# Fitting a minibinder to a Streptomyces regulator

How do you cover a greasy patch that has charged residues all around it? Nonpolar side chains gain from being buried, while charges are costly to take out of water without a partner. This mostly helical site, on a Streptomyces HTH-type transcriptional regulator with an MT1864/Rv1816-like C-terminal domain, presents both kinds side by side.

Target sequence: MSTTDHTGVLREGFARFLERLREVGEDEDDPVAELFALCRAYREFALAEPDVYAVLFGGSGLSGFQPGVAHREMGLYVLRVPNGAIQRAVAAGRFRPADEGLLVRRLWCLLHGMAELERTGYLPGRYGHRAFLDAAVRDFAVGAGDTFEAATASGAFLEDA

The starting minibinder has 82 residues and meets the target mainly through helices 3 and 4.

Starting sequence: SRLKRELERMLRDPDTSREELKDFIKEAIEKGELDMMDLFQLMMAWFEAVEESGGSEEELEELAEMFRELDRELDREERRRR

Computed backbone of the complex, before any changes:
Amino acid sequence: MSTTDHTGVLREGFARFLERLREVGEDEDDPVAELFALCRAYREFALAEPDVYAVLFGGSGLSGFQPGVAHREMGLYVLRVPNGAIQRAVAAGRFRPADEGLLVRRLWCLLHGMAELERTGYLPGRYGHRAFLDAAVRDFAVGAGDTFEAATASGAFLEDA
Amino acid sequence: SRLKRELERMLRDPDTSREELKDFIKEAIEKGELDMMDLFQLMMAWFEAVEESGGSEEELEELAEMFRELDRELDREERRRR
Repeated sequence: MSTTDHTGVLREGFARFLERLREVGEDEDDPVAELFALCRAYREFALAEPDVYAVLFGGSGLSGFQPGVAHREMGLYVLRVPNGAIQRAVAAGRFRPADEGLLVRRLWCLLHGMAELERTGYLPGRYGHRAFLDAAVRDFAVGAGDTFEAATASGAFLEDA
Repeated sequence: SRLKRELERMLRDPDTSREELKDFIKEAIEKGELDMMDLFQLMMAWFEAVEESGGSEEELEELAEMFRELDRELDREERRRR
């Protein structure tokens, strides 16, 4: 893939991914439910657009992936959306005061790893669907300070999505 | 909008300094005229312009830092509105 082709795909791919996350919308009453919705949107994009996703963040199929300065900034800008949900969860008293940049990056590692393992067939059957993601996000929220009951309730709203 | 067209014009004008463009964007943010997608698209165009001009990694890193500063301003403005 030429550098020019990569640049065109990067611009459009990041714009689409960012817009997909933004479309979840802010939930002032339940920022943890918003976080679940963002994580599900992340997974849906990664599975629906695997070639685009690999260009954005690397993947098992893109040998020699080394993002430049602009590429890294675009990727980090995507984190603004889930970081906002985490900030509001802290402000609401659901999460403990913390380094929110660290939390969102831990979450990103989780989402990226699950998406890649799911795409490459390492999460078959009962391990490769939304319920598995939801359990991981719930555990992340509990680790950040939420109660198990509150996090479980926040994750339950997405049956219709 | 006229604002977005003016920003795109300034971006391509070799006589417009980086500081002039930064200040114009900051003012637009303060007026609530740019959202996060607008800032993203503008910075994409700016990165592309610097890369096409043969800009160094140091220039790109300086631009990246400016982008983070502008985004912090945007984030503050959006929270204040809330």

All structures and binding effects here are computed, and none has been measured at the bench. Each candidate mutates the binder, starting from the best design so far.

## 1. What does Met37→Ser + Leu74→Tyr do?

Binder Met37, on helix 3, rests against target Ala15, Leu18 and Arg22, while Leu74 on helix 4 grazes target Tyr77 and Arg80. The pair is predicted to weaken binding severely. No reliable bound structure emerges, so blaming lost nonpolar packing is only a guess.

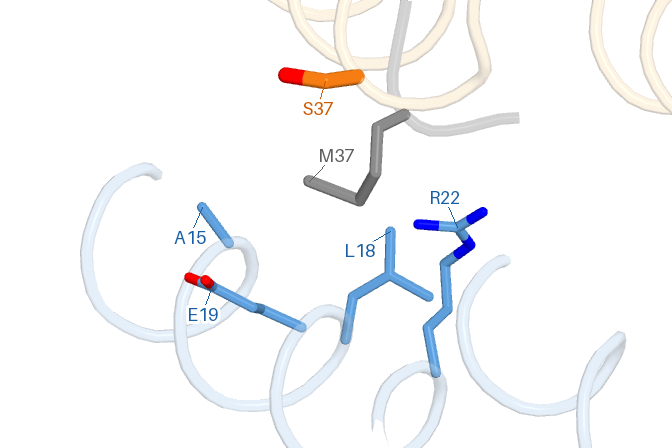
Met37→Ser beside target Ala15, Leu18, Glu19 and Arg22, with the old side chain gray, the new orange and the target blue. Dashes in these pictures mark polar contacts in a single prediction; a bond that most other predictions lack is treated as absent in the text.

## 2. How does Met44→Val + Asp71→Ala fare?

Met44, on helix 3, touches target Arg11 and Met74. Asp71, on helix 4, hydrogen-bonds to target Tyr77 and forms a salt bridge with Arg80. The modelled interface improves, and both mutations are kept.

Valine retains both neighbours, while alanine touches target Arg80 and makes a backbone hydrogen bond to it. Valine may lose less flexibility on binding, or removing aspartate may avoid burying a charge.

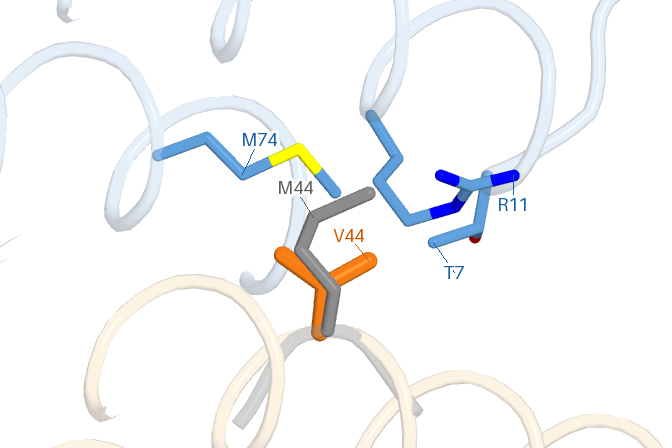
Met44→Val with target Thr7, Arg11 and Met74.

## 3. What follows from Met36→Glu + Glu48→Leu?

On helix 3, Met36 lies among target Arg22, Tyr77, Arg80 and Val81, and Glu48 touches target Thr7 and pairs with Arg11. This candidate is predicted to strengthen binding and becomes the best design so far.

Binder Glu36 now bridges target Arg22 and Arg80, although binder Asp35 loses its own bridge to Arg22. Leu48 only brushes target Thr4. Placing one acid between two arginines plausibly explains the gain, but neither mutation is tested alone.

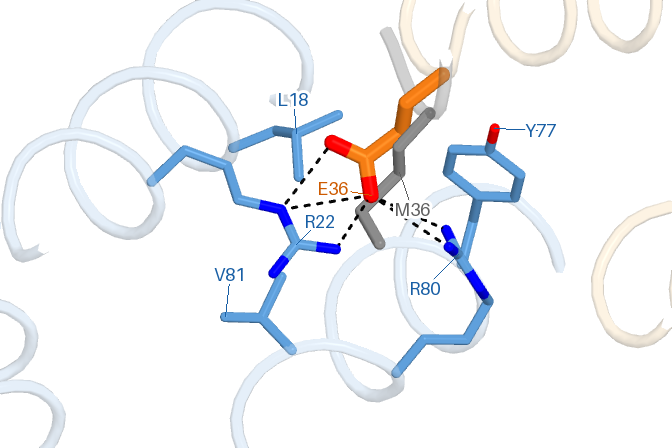
Met36→Glu with target Leu18, Arg22, Tyr77, Arg80 and Val81.

## 4. What about Val44→Asn + Arg68→Ala + Ala71→Met?

Binder Val44 contacts target Arg11 and Met74. On helix 4, Arg68 pairs with target Glu73, and Ala71 now sits against target Tyr77 and Arg80. The modelled interface deteriorates sharply.

Asn44 loses target Arg11, Ala68 holds no steady contact, and Met71 loses target Arg80. Binder Glu36 also loses its bridge to that arginine. Broken charge pairs and an amide on a nonpolar surface may both contribute.

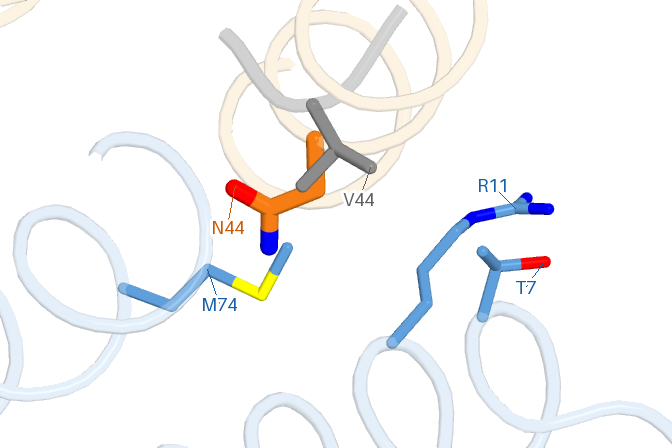
Val44→Asn with target Thr7, Arg11 and Met74.

## 5. Does Leu60→Phe + Glu61→Asp change anything?

Both helix 4 residues touch target Val69, and Glu61 also pairs with target Arg72. The change is predicted to be very damaging. Phe60 keeps its neighbour, but Asp61 loses both, probably because aspartate is one carbon shorter.

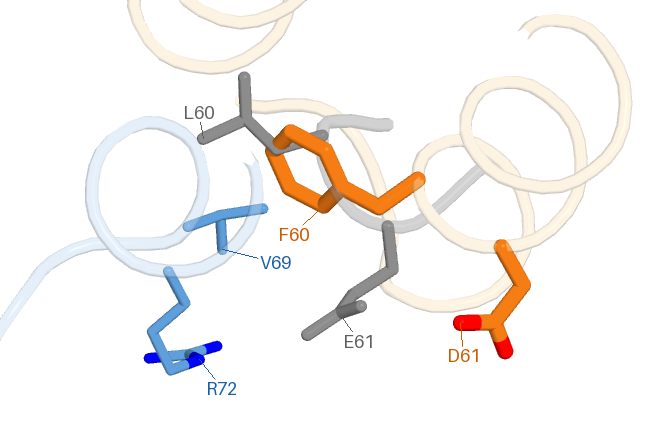
Leu60→Phe + Glu61→Asp with target Val69 and Arg72.

## 6. Where does Met37→Gln + Gln41→Asp + Leu60→Ile lead?

Binder Met37 covers target Ala15, Leu18 and Glu19, Gln41 hydrogen-bonds to target Arg11, and Leu60 meets target Val69. Binding is predicted to weaken greatly. Ile60 holds its contact, but Gln37 and Asp41 only skim their partners. Glutamine may be too polar for this patch, and the new acid forms no salt bridge despite the nearby arginine.

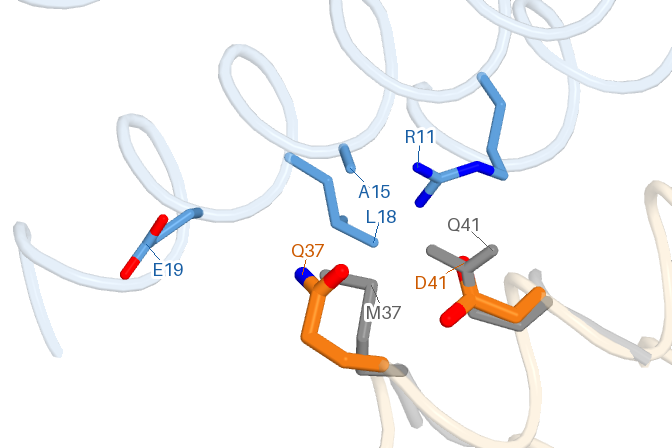
Met37→Gln + Gln41→Asp with target Arg11, Ala15, Leu18 and Glu19.

## 7. What comes of Phe47→Tyr + Ala49→Ser + Glu51→Lys?

Along helix 3, Phe47 lies on target Val69, Ala70 and Glu73, Ala49 has no steady partner, and Glu51 grazes target Ala70. The modelled interface deteriorates. Tyrosine keeps the same neighbours, and neither serine nor lysine engages the target, so the contacts offer little explanation.

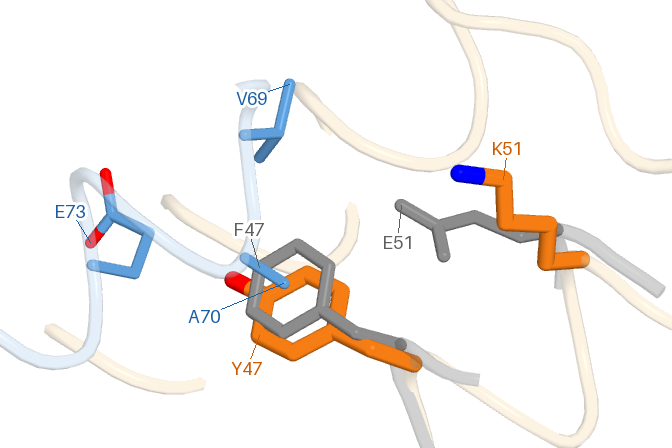
Phe47→Tyr + Glu51→Lys with target Val69, Ala70 and Glu73.

## 8. How does the site respond to Val44→Asp + Ala45→Tyr + Asp75→Tyr?

Binder Val44 touches target Arg11 and Met74, Ala45 has no steady contact, and Asp75 on helix 4 pairs with target Arg80. The trio is predicted to be highly damaging.

Asp44 gains a salt bridge to target Arg11 and a hydrogen bond to target His71. Tyr75 spreads over target Arg22, Tyr77, Arg80 and Val81, while Tyr45 stays unengaged. However, the binder shifts, parting its Glu36 from the bridge with target Arg80 and its Met37 from target Leu18. The new contacts seem to cost more valuable ones.

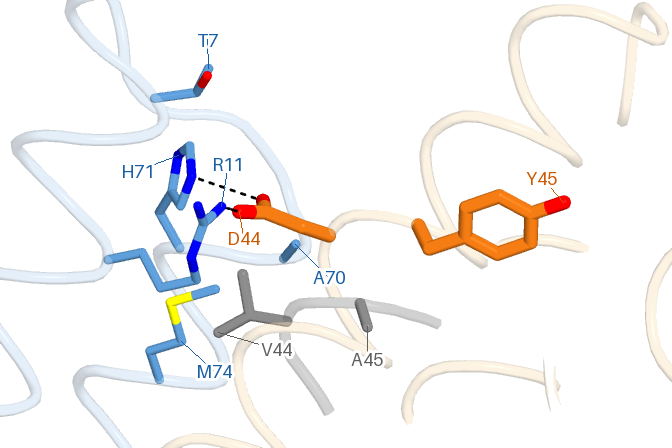
Val44→Asp + Ala45→Tyr with target Thr7, Arg11, Ala70, His71 and Met74.

## 9. What happens with Phe40→Leu + Ala71→Ile?

Phe40, on helix 3, nestles among target Arg11, Phe14, Ala15, Met74 and Tyr77. Binder Ala71 touches target Tyr77 and Arg80. Predicted binding weakens markedly. Ile71 retains both neighbours, but Leu40 reaches only target Phe14 and Tyr77, suggesting that leucine fills the space less well than a ring.

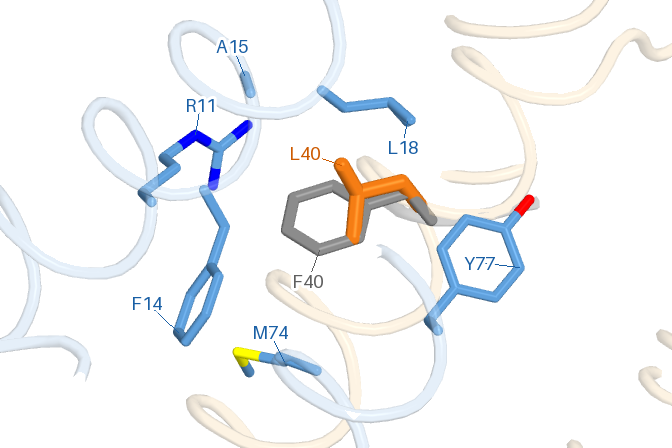
Phe40→Leu with target Arg11, Phe14, Ala15, Leu18, Met74 and Tyr77.

## 10. And with Phe40→Leu + Glu61→Asp + Arg82→Lys?

Binder Phe40 occupies that same cluster, Glu61 meets target Val69 and Arg72, and the terminal Arg82 pairs with target Glu26 near Arg88. The modelled interface deteriorates badly. Lys82 preserves its salt bridge, but Leu40 loses target Arg11 and Asp61 disengages, making those two shortened side chains the likelier causes.

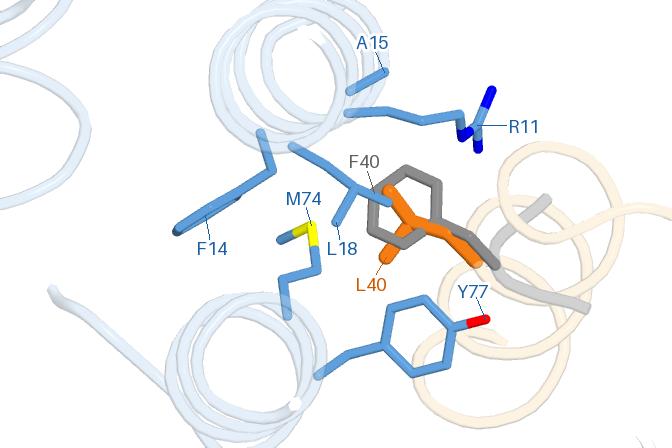
Phe40→Leu amid target Arg11, Phe14, Ala15, Leu18, Met74 and Tyr77.

## 11. How does Phe40→Leu + Ala45→Val + Arg68→Lys compare?

Besides binder Phe40 in its cluster, this changes the unengaged Ala45 and Arg68, the partner of target Glu73. It is predicted to weaken binding substantially. Leu40 trades target Arg11 and Ala15 for Leu18, Val45 brushes target Arg11, and Lys68 makes no salt bridge. Preserving a residue's general chemistry apparently does not replace its shape and reach.

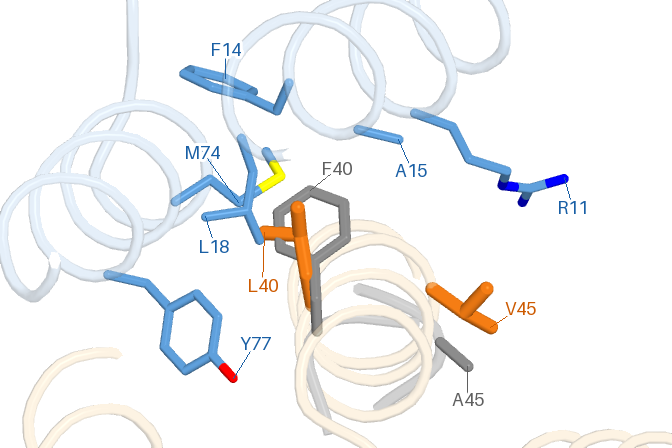
Phe40→Leu + Ala45→Val with target Arg11, Phe14, Ala15, Leu18, Met74 and Tyr77.

## 12. What is the effect of Lys4→Leu + Leu7→Gly + Glu65→Ala?

Binder Lys4 and Leu7 lie on helix 1 and Glu65 on helix 4, all without steady target contacts. The combination is predicted to be advantageous, and all three mutations are carried forward.

The new residues remain unengaged. Elsewhere, binder Glu51 gains target Thr3 and a hydrogen bond to Thr7, binder Phe67 gains target Glu73, and binder Met43 loses its packing. The helices may settle differently, but the contacts give no direct explanation.

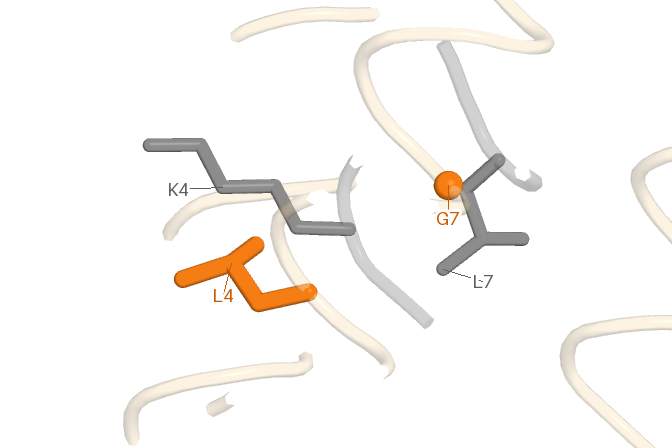
Lys4→Leu + Leu7→Gly, with no target residue close enough to draw.

## 13. What does Glu36→Gln + Leu48→Arg bring?

Binder Glu36 bridges target Arg22 and Arg80, and Leu48 now rests on target Thr4 and Thr7. The modelled interface deteriorates steeply. Gln36 hydrogen-bonds to target Tyr77 but cannot form salt bridges, and Arg48 merely grazes target Thr7. Removing an acid and adding a base probably suits this arginine-rich surface poorly.

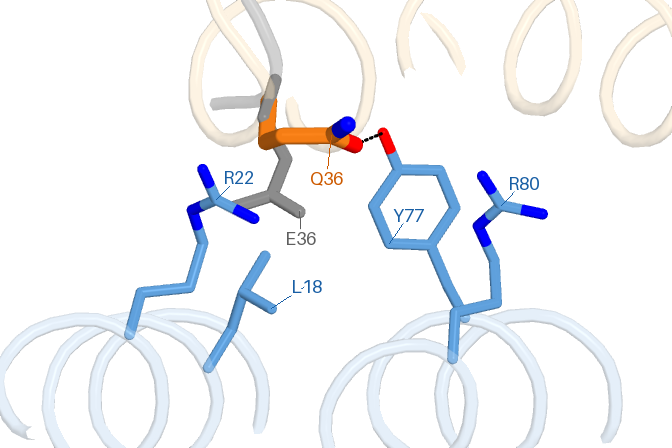
Glu36→Gln with target Leu18, Arg22, Tyr77 and Arg80.

## 14. How does Phe47→Tyr + Arg68→His turn out?

Binder Phe47 contacts target Ala70 and Glu73, and binder Arg68 pairs with that glutamate. These mutations are predicted to be strongly damaging. Tyr47 keeps its neighbours, His68 replaces the salt bridge with a hydrogen bond, and binder Glu61 loses its bridge to target Arg72. Disrupted charge pairing is a likely cause, though tyrosine's hydroxyl may also carry a cost.

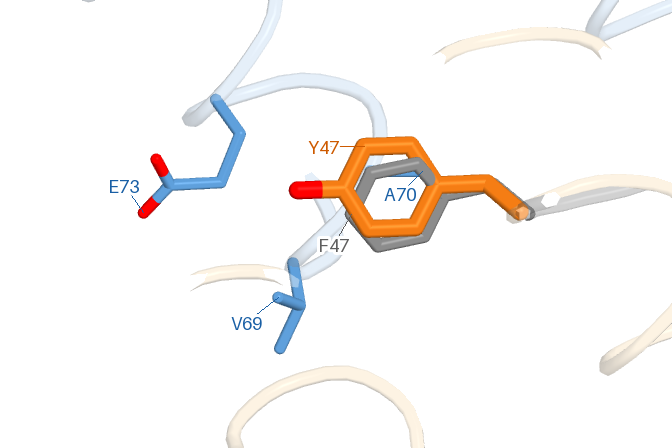
Phe47→Tyr with target Val69, Ala70 and Glu73.

## 15. What results from Glu36→Asp + Arg68→Leu?

Binder Glu36 touches target Leu18 and Tyr77 while bridging Arg22 and Arg80, and binder Arg68 pairs with target Glu73. Binding is predicted to weaken considerably. Asp36 keeps both bridges but leaves target Leu18. Leu68 swaps its partner for target Arg80, and binder Glu61 loses target Val69 and Arg72. The helix 4 losses may matter more than the shorter acid.

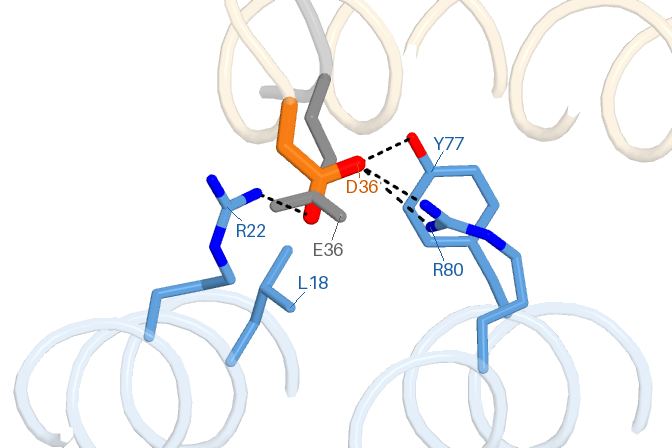
Glu36→Asp with target Leu18, Arg22, Tyr77 and Arg80.

## 16. What does Met37→Tyr + Ala64→Arg + Phe67→Tyr do?

Binder Met37 covers target Ala15, Leu18 and Glu19. On helix 4, Ala64 touches target Glu73, and Phe67 meets target Glu73 and Tyr77. The candidate is predicted to be severely damaging. With no dependable bound structure, crowding by the larger side chains remains a conjecture.

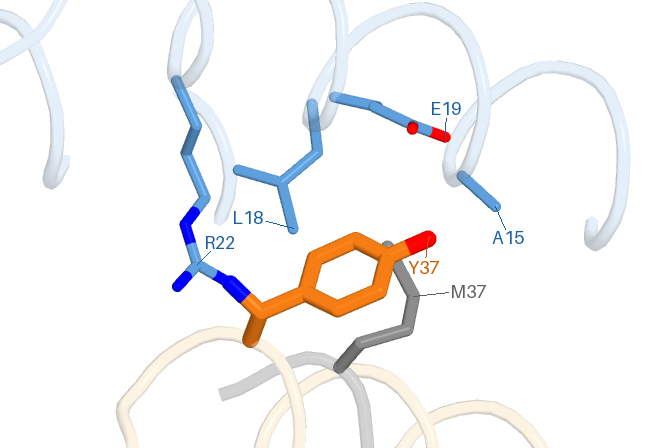
Met37→Tyr with target Ala15, Leu18, Glu19 and Arg22.

## What this target wants

The best design overall is candidate 12, which includes the mutations of candidates 2 and 3. Its interface is confidently modelled, and it is predicted to bind far better than the start.

Final sequence: SRLLREGERMLRDPDTSREELKDFIKEAIEKGELDEMDLFQLMVAWFLAVEESGGSEEELEELAAMFRELARELDREERRRR

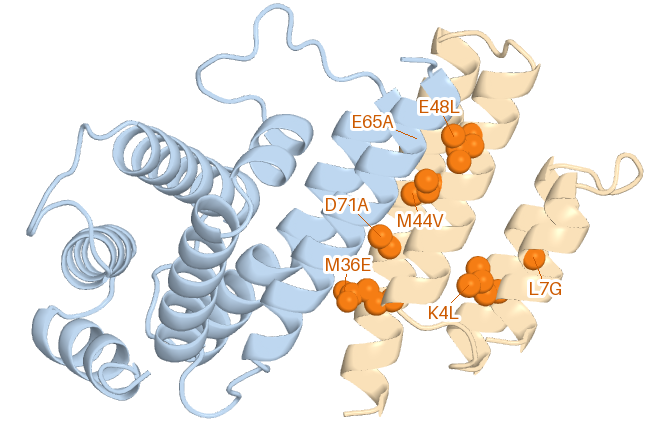
The final complex, with the target pale blue, the binder pale orange and side chains that differ from the start as orange spheres.

Because the mutations all come in groups, preferences at single positions are inferences. The predictions favor a nonpolar stripe along binder helix 3: methionine at 37 over target Ala15 and Leu18, phenylalanine at 40 against target Phe14, Met74 and Tyr77, compact valine at 44, and phenylalanine at 47 over target Ala70. On helix 4, they favor a small alanine at 71, beside target Tyr77.

Around this core, they favor complementary charges with enough reach: binder Glu36 between target Arg22 and Arg80, binder Glu61 at target Arg72, and binder Arg68 at target Glu73.

They disfavor binders with polar replacements at 37 or 44, leucine at 40, tyrosine at 47, a shorter acid at 61, or substitutes for Glu36 or Arg68. Even conservative swaps deserve caution here, as do new contacts that displace the binder from its existing ones.